# Editing a Nanobody Against PqqD: A Worked Example

The target is the bacterial coenzyme PQQ synthesis protein D (PqqD), a small protein that takes part in making the redox cofactor PQQ.

Target sequence: MTAFTLNPDTQLQLNPDITFGDVDGEIIALNIQTGFFLNLNSSASYIFSLLDKATPRTLGDIYKQVQAVYDVQDDVCRSEVSGFITHCLEVGLLQQLE

The binder is a nanobody, a single antibody domain that makes most of its contacts through three loops, CDR1 to CDR3.

Starting binder sequence: QVKLEESGGGLVQAGGSLRLSCAASERLYRSDLTAWFRQAPGAEREFVAVISYAAKLIYYADSVKGRFTISRDNAKVTVYLQMNNLKREDTAVYFCAVIRLSRTSVPARADFYWGQGTQVTVSS

Residues are numbered sequentially along each chain. All structures and binding effects described here are computed, not measured, and could be wrong.

## The site

The nanobody sat on a largely β-strand surface of PqqD. CDR3 did much of the work. Binder Leu101 packed against target Ile28 and Phe37, and Phe112 against Ile32 and Gly35. The backbones of Ala108 and Ala110 hydrogen-bonded to the backbones of target Phe37 and Gly35, in the manner of neighboring strands. Arg103 formed a salt bridge with target Glu26, and Arg109 reached the backbone of Thr34.

CDR2 covered another patch: Lys56 lay against target Asp22, Leu57 against Phe20 and Gly21, and Tyr59 against Thr19 and Phe20. In CDR1, Leu33 touched target Val23.

Each round made one edit to the incumbent, the best design so far. An edit was carried forward only if the model ranked the result higher.

## Phe112→Asn

The first round changed Phe112, in CDR3, to asparagine, and the result was a poorer predicted binder. The phenylalanine had packed on target Ile32 and Gly35; Asn112 held no steady contact. In CDR2, Leu57 and Tyr59 also lost their contacts with Phe20, though Tyr59 gained a hydrogen bond to target Lys53. A likely reason is that a small polar side chain cannot replace an aromatic one beside Ile32. The incumbent stayed.

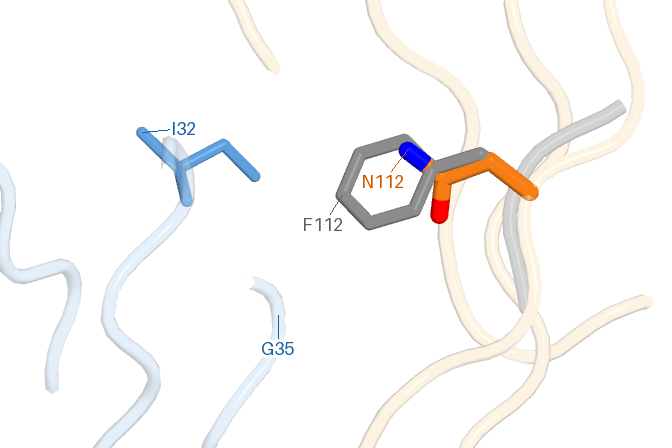
Close-up of Phe112→Asn, with the old side chain in gray, the new one in orange, and target residues Ile32 and Gly35 in blue. Each close-up shows one of several predicted models, with close polar atoms joined by dashes; the text follows the consensus of the predictions, so the two can differ.

## Ala110→Arg

Next, Ala110 in CDR3 became arginine, and computed binding went down sharply. Ala110 had rested on target Gly35 while its backbone bonded to that residue's backbone. For Arg110 the model found no binding arrangement it could trust, so there are no new contacts to read. Arginine's bulk was probably too much for a place filled by a methyl group. The edit was dropped.

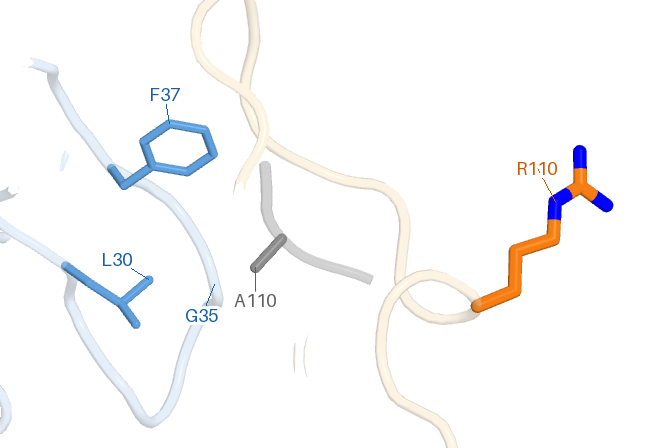
Close-up of Ala110→Arg, the variant laid onto the earlier design's pose, with target residues Leu30, Gly35 and Phe37.

## Ala108→Arg

Ala108, two residues earlier in CDR3, was then changed to arginine; this was expected to hurt binding. The new residue kept both the backbone hydrogen bond to target Phe37 and the packing on it. The losses lay elsewhere: Leu33 left Val23, Leu57 exchanged Phe20 for Ile28, and Tyr59 lost its hydrogen bond to the backbone of Phe20. A long, charged side chain may simply fit poorly beside greasy Phe37. The incumbent was unchanged.

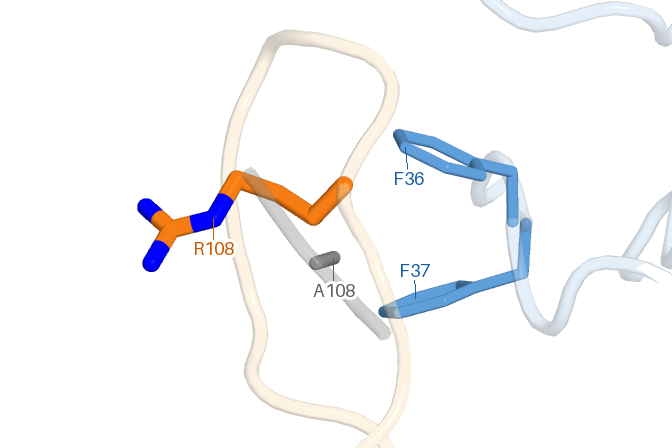
Close-up of Ala108→Arg, with target residues Phe36 and Phe37.

## Lys56→Arg

In CDR2, Lys56 was replaced by arginine, and the model rated the two designs about equal. Both side chains are positive, and both packed on target Asp22. Arg56 added a salt bridge with that aspartate, but Leu57 and Tyr59 lost their contacts with Phe20, which may have offset the gain. With no predicted advantage, the edit was not kept.

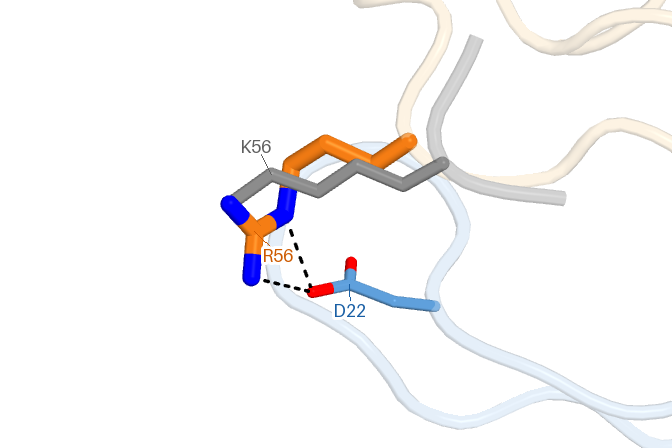
Close-up of Lys56→Arg, with target residue Asp22.

## Leu57→Val

The neighboring CDR2 residue, Leu57, was shortened to valine, and the variant underperformed the incumbent in silico. Leucine had covered target Phe20 and Gly21; Val57 touched only Gly21, and Lys56 lost its packing on Asp22. Valine is still greasy but smaller, so the missing bulk is the probable cause. Leu57 remained.

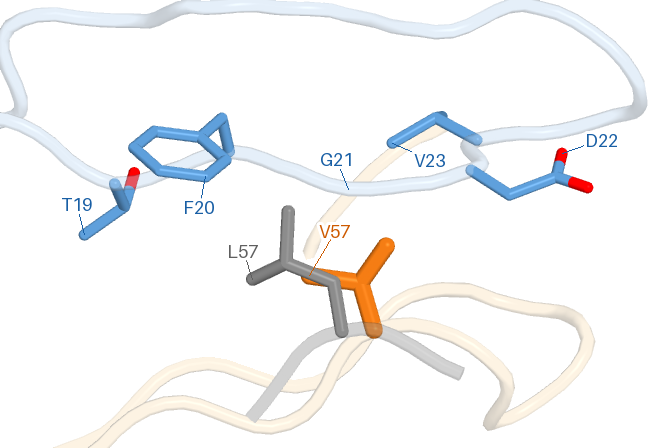
Close-up of Leu57→Val, with target residues Thr19, Phe20, Gly21, Asp22 and Val23.

## Phe112→Ile

Position 112 was tried again, this time with isoleucine, and the variant was far less likely to bind, by the model. No trustworthy binding arrangement emerged, so its contacts cannot be compared with those of Phe112. Isoleucine is hydrophobic, which suggests that greasiness alone is not enough here and that the flat aromatic ring matters. Phe112 stayed.

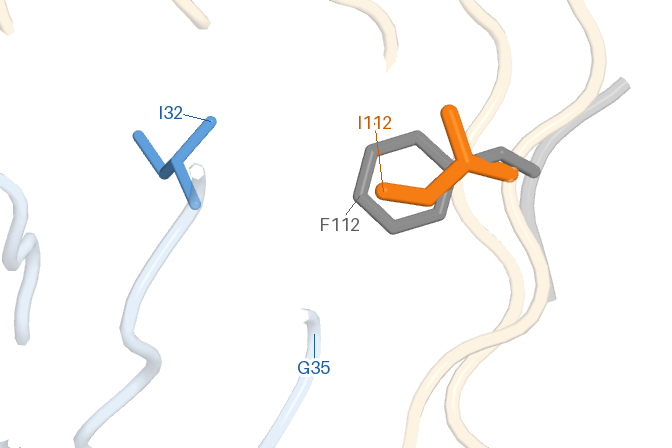
Close-up of Phe112→Ile, with target residues Ile32 and Gly35.

## Ala110→Val

Ala110 was then changed to valine, a much smaller step than arginine, and the result was still a poorer predicted binder. Val110 kept the backbone hydrogen bond to target Gly35 and even added packing on Leu30 and Phe37, while Tyr59 lost its packing on Phe20. More contact did not mean better computed binding. Even modest extra bulk may crowd this spot. Alanine was retained.

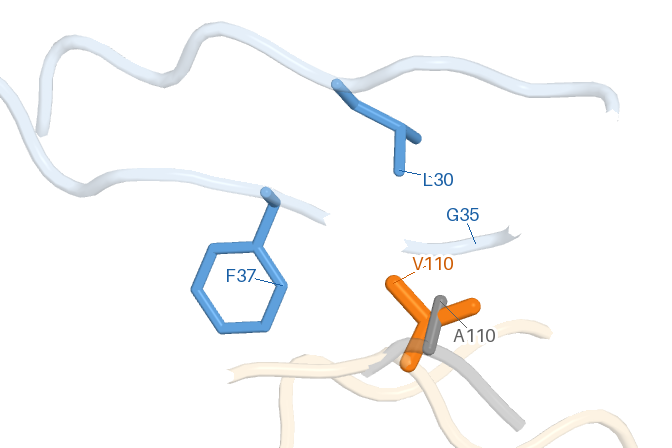
Close-up of Ala110→Val, with target residues Leu30, Gly35 and Phe37.

## Leu101→Asp

Leu101, in CDR3, became aspartate, and computed binding fell by a large margin. The leucine had packed on target Ile28 and Phe37, and the variant gave no dependable pose. The likely explanation is that aspartate lacks leucine's greasy bulk and brings a charge that suits a hydrophobic patch badly. The incumbent held.

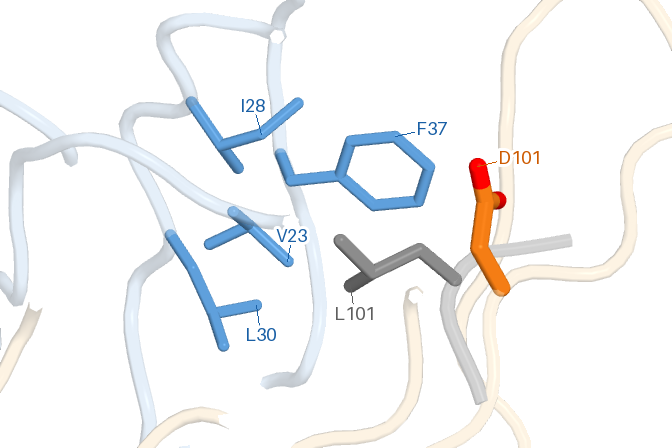
Close-up of Leu101→Asp, the variant laid onto the earlier design's pose, with target residues Val23, Ile28, Leu30 and Phe37.

## Phe112→His

Histidine was the next replacement for Phe112, and it too was expected to hurt. It gave up the packing on target Ile32 and Gly35 for a hydrogen bond to the backbone of Ile32, and Tyr59 lost its packing on Phe20. Histidine has a ring, but a smaller and more polar one, which probably makes it a weak substitute beside Ile32. Phe112 stayed once more.

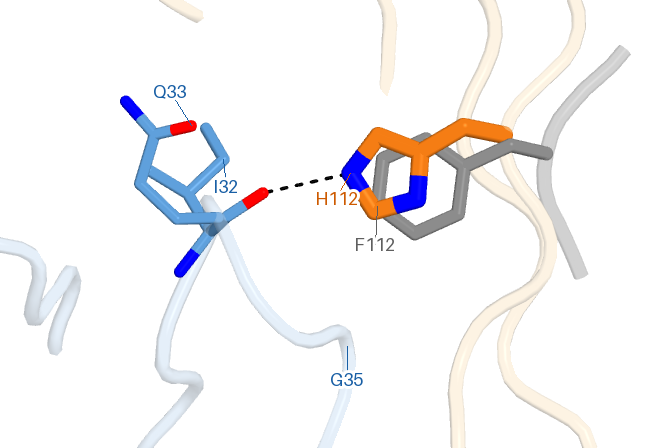
Close-up of Phe112→His, with target residues Ile32, Gln33 and Gly35.

## Val106→Glu

Val106, in CDR3, was changed to glutamate, and this variant was more likely to bind, by the model. Neither side chain had a steady contact with the target. Elsewhere, Ala110 gained packing on Phe37 and Tyr59 lost its packing on Phe20. These small shifts do not explain the gain, though a charged side chain may be more at ease than valine where the target offers it no partner. Val106→Glu was carried forward, making this design the new incumbent.

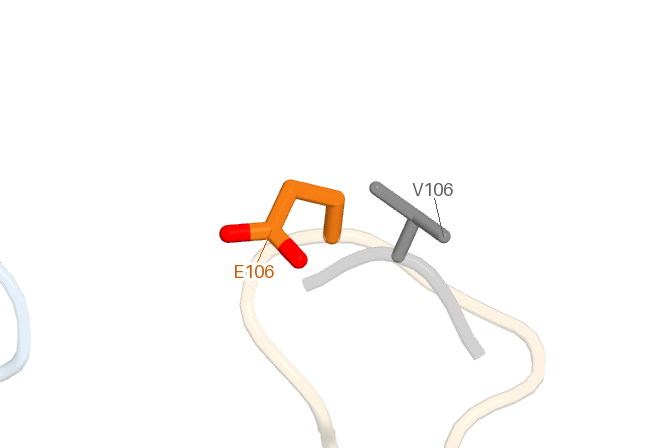
Close-up of Val106→Glu, with no target residue close enough to be drawn.

## Tyr53→Leu

With Glu106 in place, Tyr53 in CDR2 was changed to leucine, and the prediction was essentially level with the incumbent. Neither residue made a steady target contact; the one recorded change was that binder Asp32 now packed on target Val23. With no contact of its own to lose, position 53 may simply tolerate the swap. The edit was not adopted.

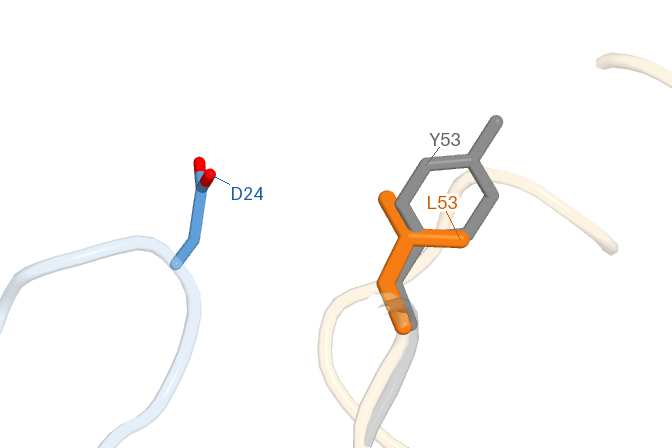
Close-up of Tyr53→Leu, with target residue Asp24.

## Leu101→Ala

Leu101 was trimmed to alanine, and the variant was a far poorer predicted binder. In the incumbent, the leucine packed on target Val23, Ile28 and Phe37. Ala101 yielded no reliable pose. Alanine carries no charge, so the loss of greasy bulk is probably damaging by itself. Leu101 was kept.

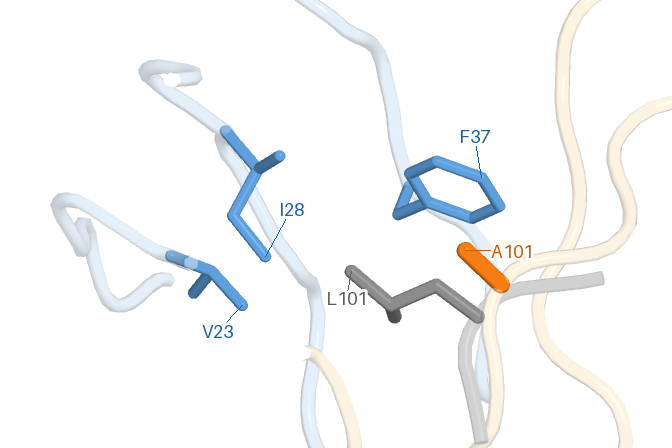
Close-up of Leu101→Ala, with target residues Val23, Ile28 and Phe37.

## Pro107→Tyr

Pro107, in CDR3, became tyrosine, and computed binding went down. The proline had packed on target Phe36 and on Val91, a helix residue. Tyr107 lay against Leu38 instead, and Arg103 lost both its packing on Phe37 and its hydrogen bond to Asn39. The much larger side chain probably could not settle where the compact proline had been. The incumbent remained.

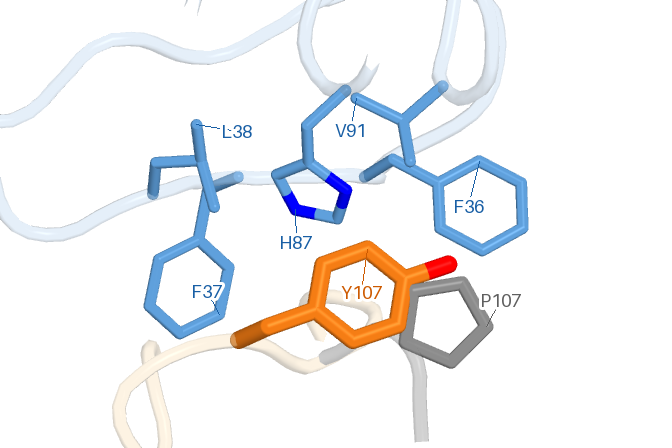
Close-up of Pro107→Tyr, the old binder laid onto the new pose, with target residues Phe36, Phe37, Leu38, His87 and Val91.

## Leu57→Asn

Leu57 was changed to asparagine, and the variant fell far behind the incumbent in silico. Yet Asn57 still packed on target Gly21, and it gained packing on Asp22 and a hydrogen bond to that residue's backbone. Other contacts shifted, including a gain of Phe20 by Tyr59 and its loss of Thr19. The new polar contacts evidently did not compensate, perhaps because this position needs a greasy side chain. Leu57 stayed.

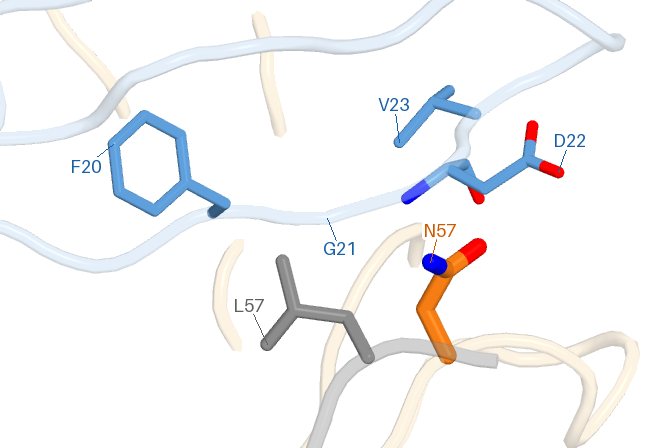
Close-up of Leu57→Asn, with target residues Phe20, Gly21, Asp22 and Val23.

## Tyr59→His

Tyr59, in CDR2, was replaced by histidine, with almost no predicted difference. Tyrosine had packed on target Thr19 and hydrogen-bonded to the backbone of Phe20. His59 kept the packing and hydrogen-bonded to Thr19 and Lys53 instead. One set of polar contacts may have stood in for the other. The edit was left out.

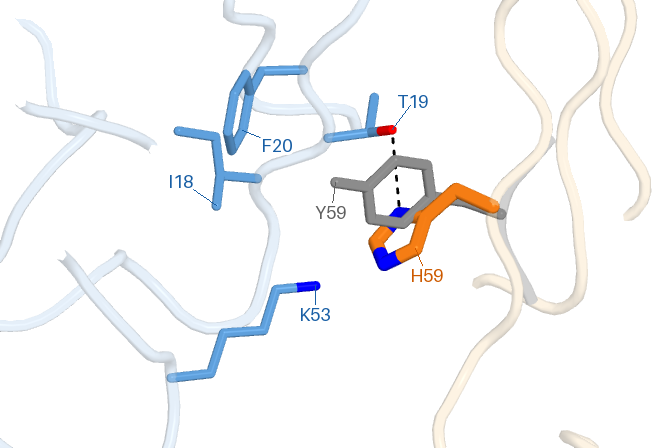
Close-up of Tyr59→His, with target residues Ile18, Thr19, Phe20 and Lys53.

## Tyr29→Phe

Tyr29, in CDR1, was changed to phenylalanine, which removes only a hydroxyl group, and the variant was a better predicted binder. Neither side chain had a steady target contact. Val50 and Ile99 of the binder both gained packing on target Ile32, but how a change at position 29 would produce this is not clear from the contacts. Tyr29→Phe was carried forward.

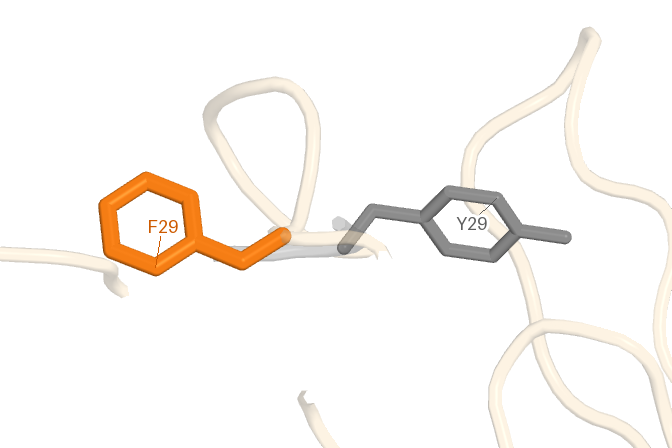
Close-up of Tyr29→Phe, the old binder laid onto the new pose, with no target residue close enough to be drawn.

## The final design

The overall best design carried Val106→Glu and Tyr29→Phe, and the model ranked it far above the start.

Final binder sequence: QVKLEESGGGLVQAGGSLRLSCAASERLFRSDLTAWFRQAPGAEREFVAVISYAAKLIYYADSVKGRFTISRDNAKVTVYLQMNNLKREDTAVYFCAVIRLSRTSEPARADFYWGQGTQVTVSS

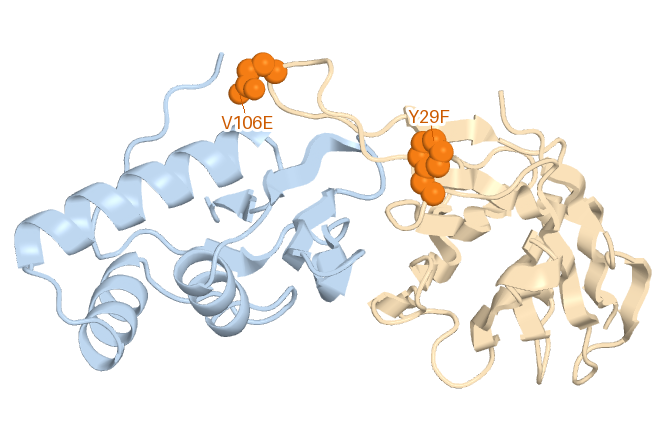
The whole final complex, with the target in pale blue, the binder in pale orange, and the side chains that differ from the start as orange spheres.

## What this target wants from a binder

The predictions favor large hydrophobic side chains at two binder positions. Leu101 covers target Val23, Ile28 and Phe37 or part of that group, and both aspartate and alanine were far worse there. Leu57 sits by Phe20 and Gly21, where valine was worse and asparagine much worse, even with new polar contacts. Position 112 favors phenylalanine: asparagine, histidine and isoleucine all lost ground, so neither a ring nor greasiness alone was enough.

Where CDR3 runs along target residues 35 to 37, the predictions favor small or compact residues: alanine at 110, and probably alanine at 108 and proline at 107, where only one replacement each was tried. Bulk is best avoided there, even when it adds contacts.

Position 56 suits a positive charge facing target Asp22, with lysine and arginine about equal. Position 59 accepted tyrosine or histidine, and position 53 tyrosine or leucine.

Both edits that raised computed binding, at 106 and 29, changed residues without steady target contacts. Positions outside the direct interface therefore deserve testing too, although the contacts do not show why these two helped.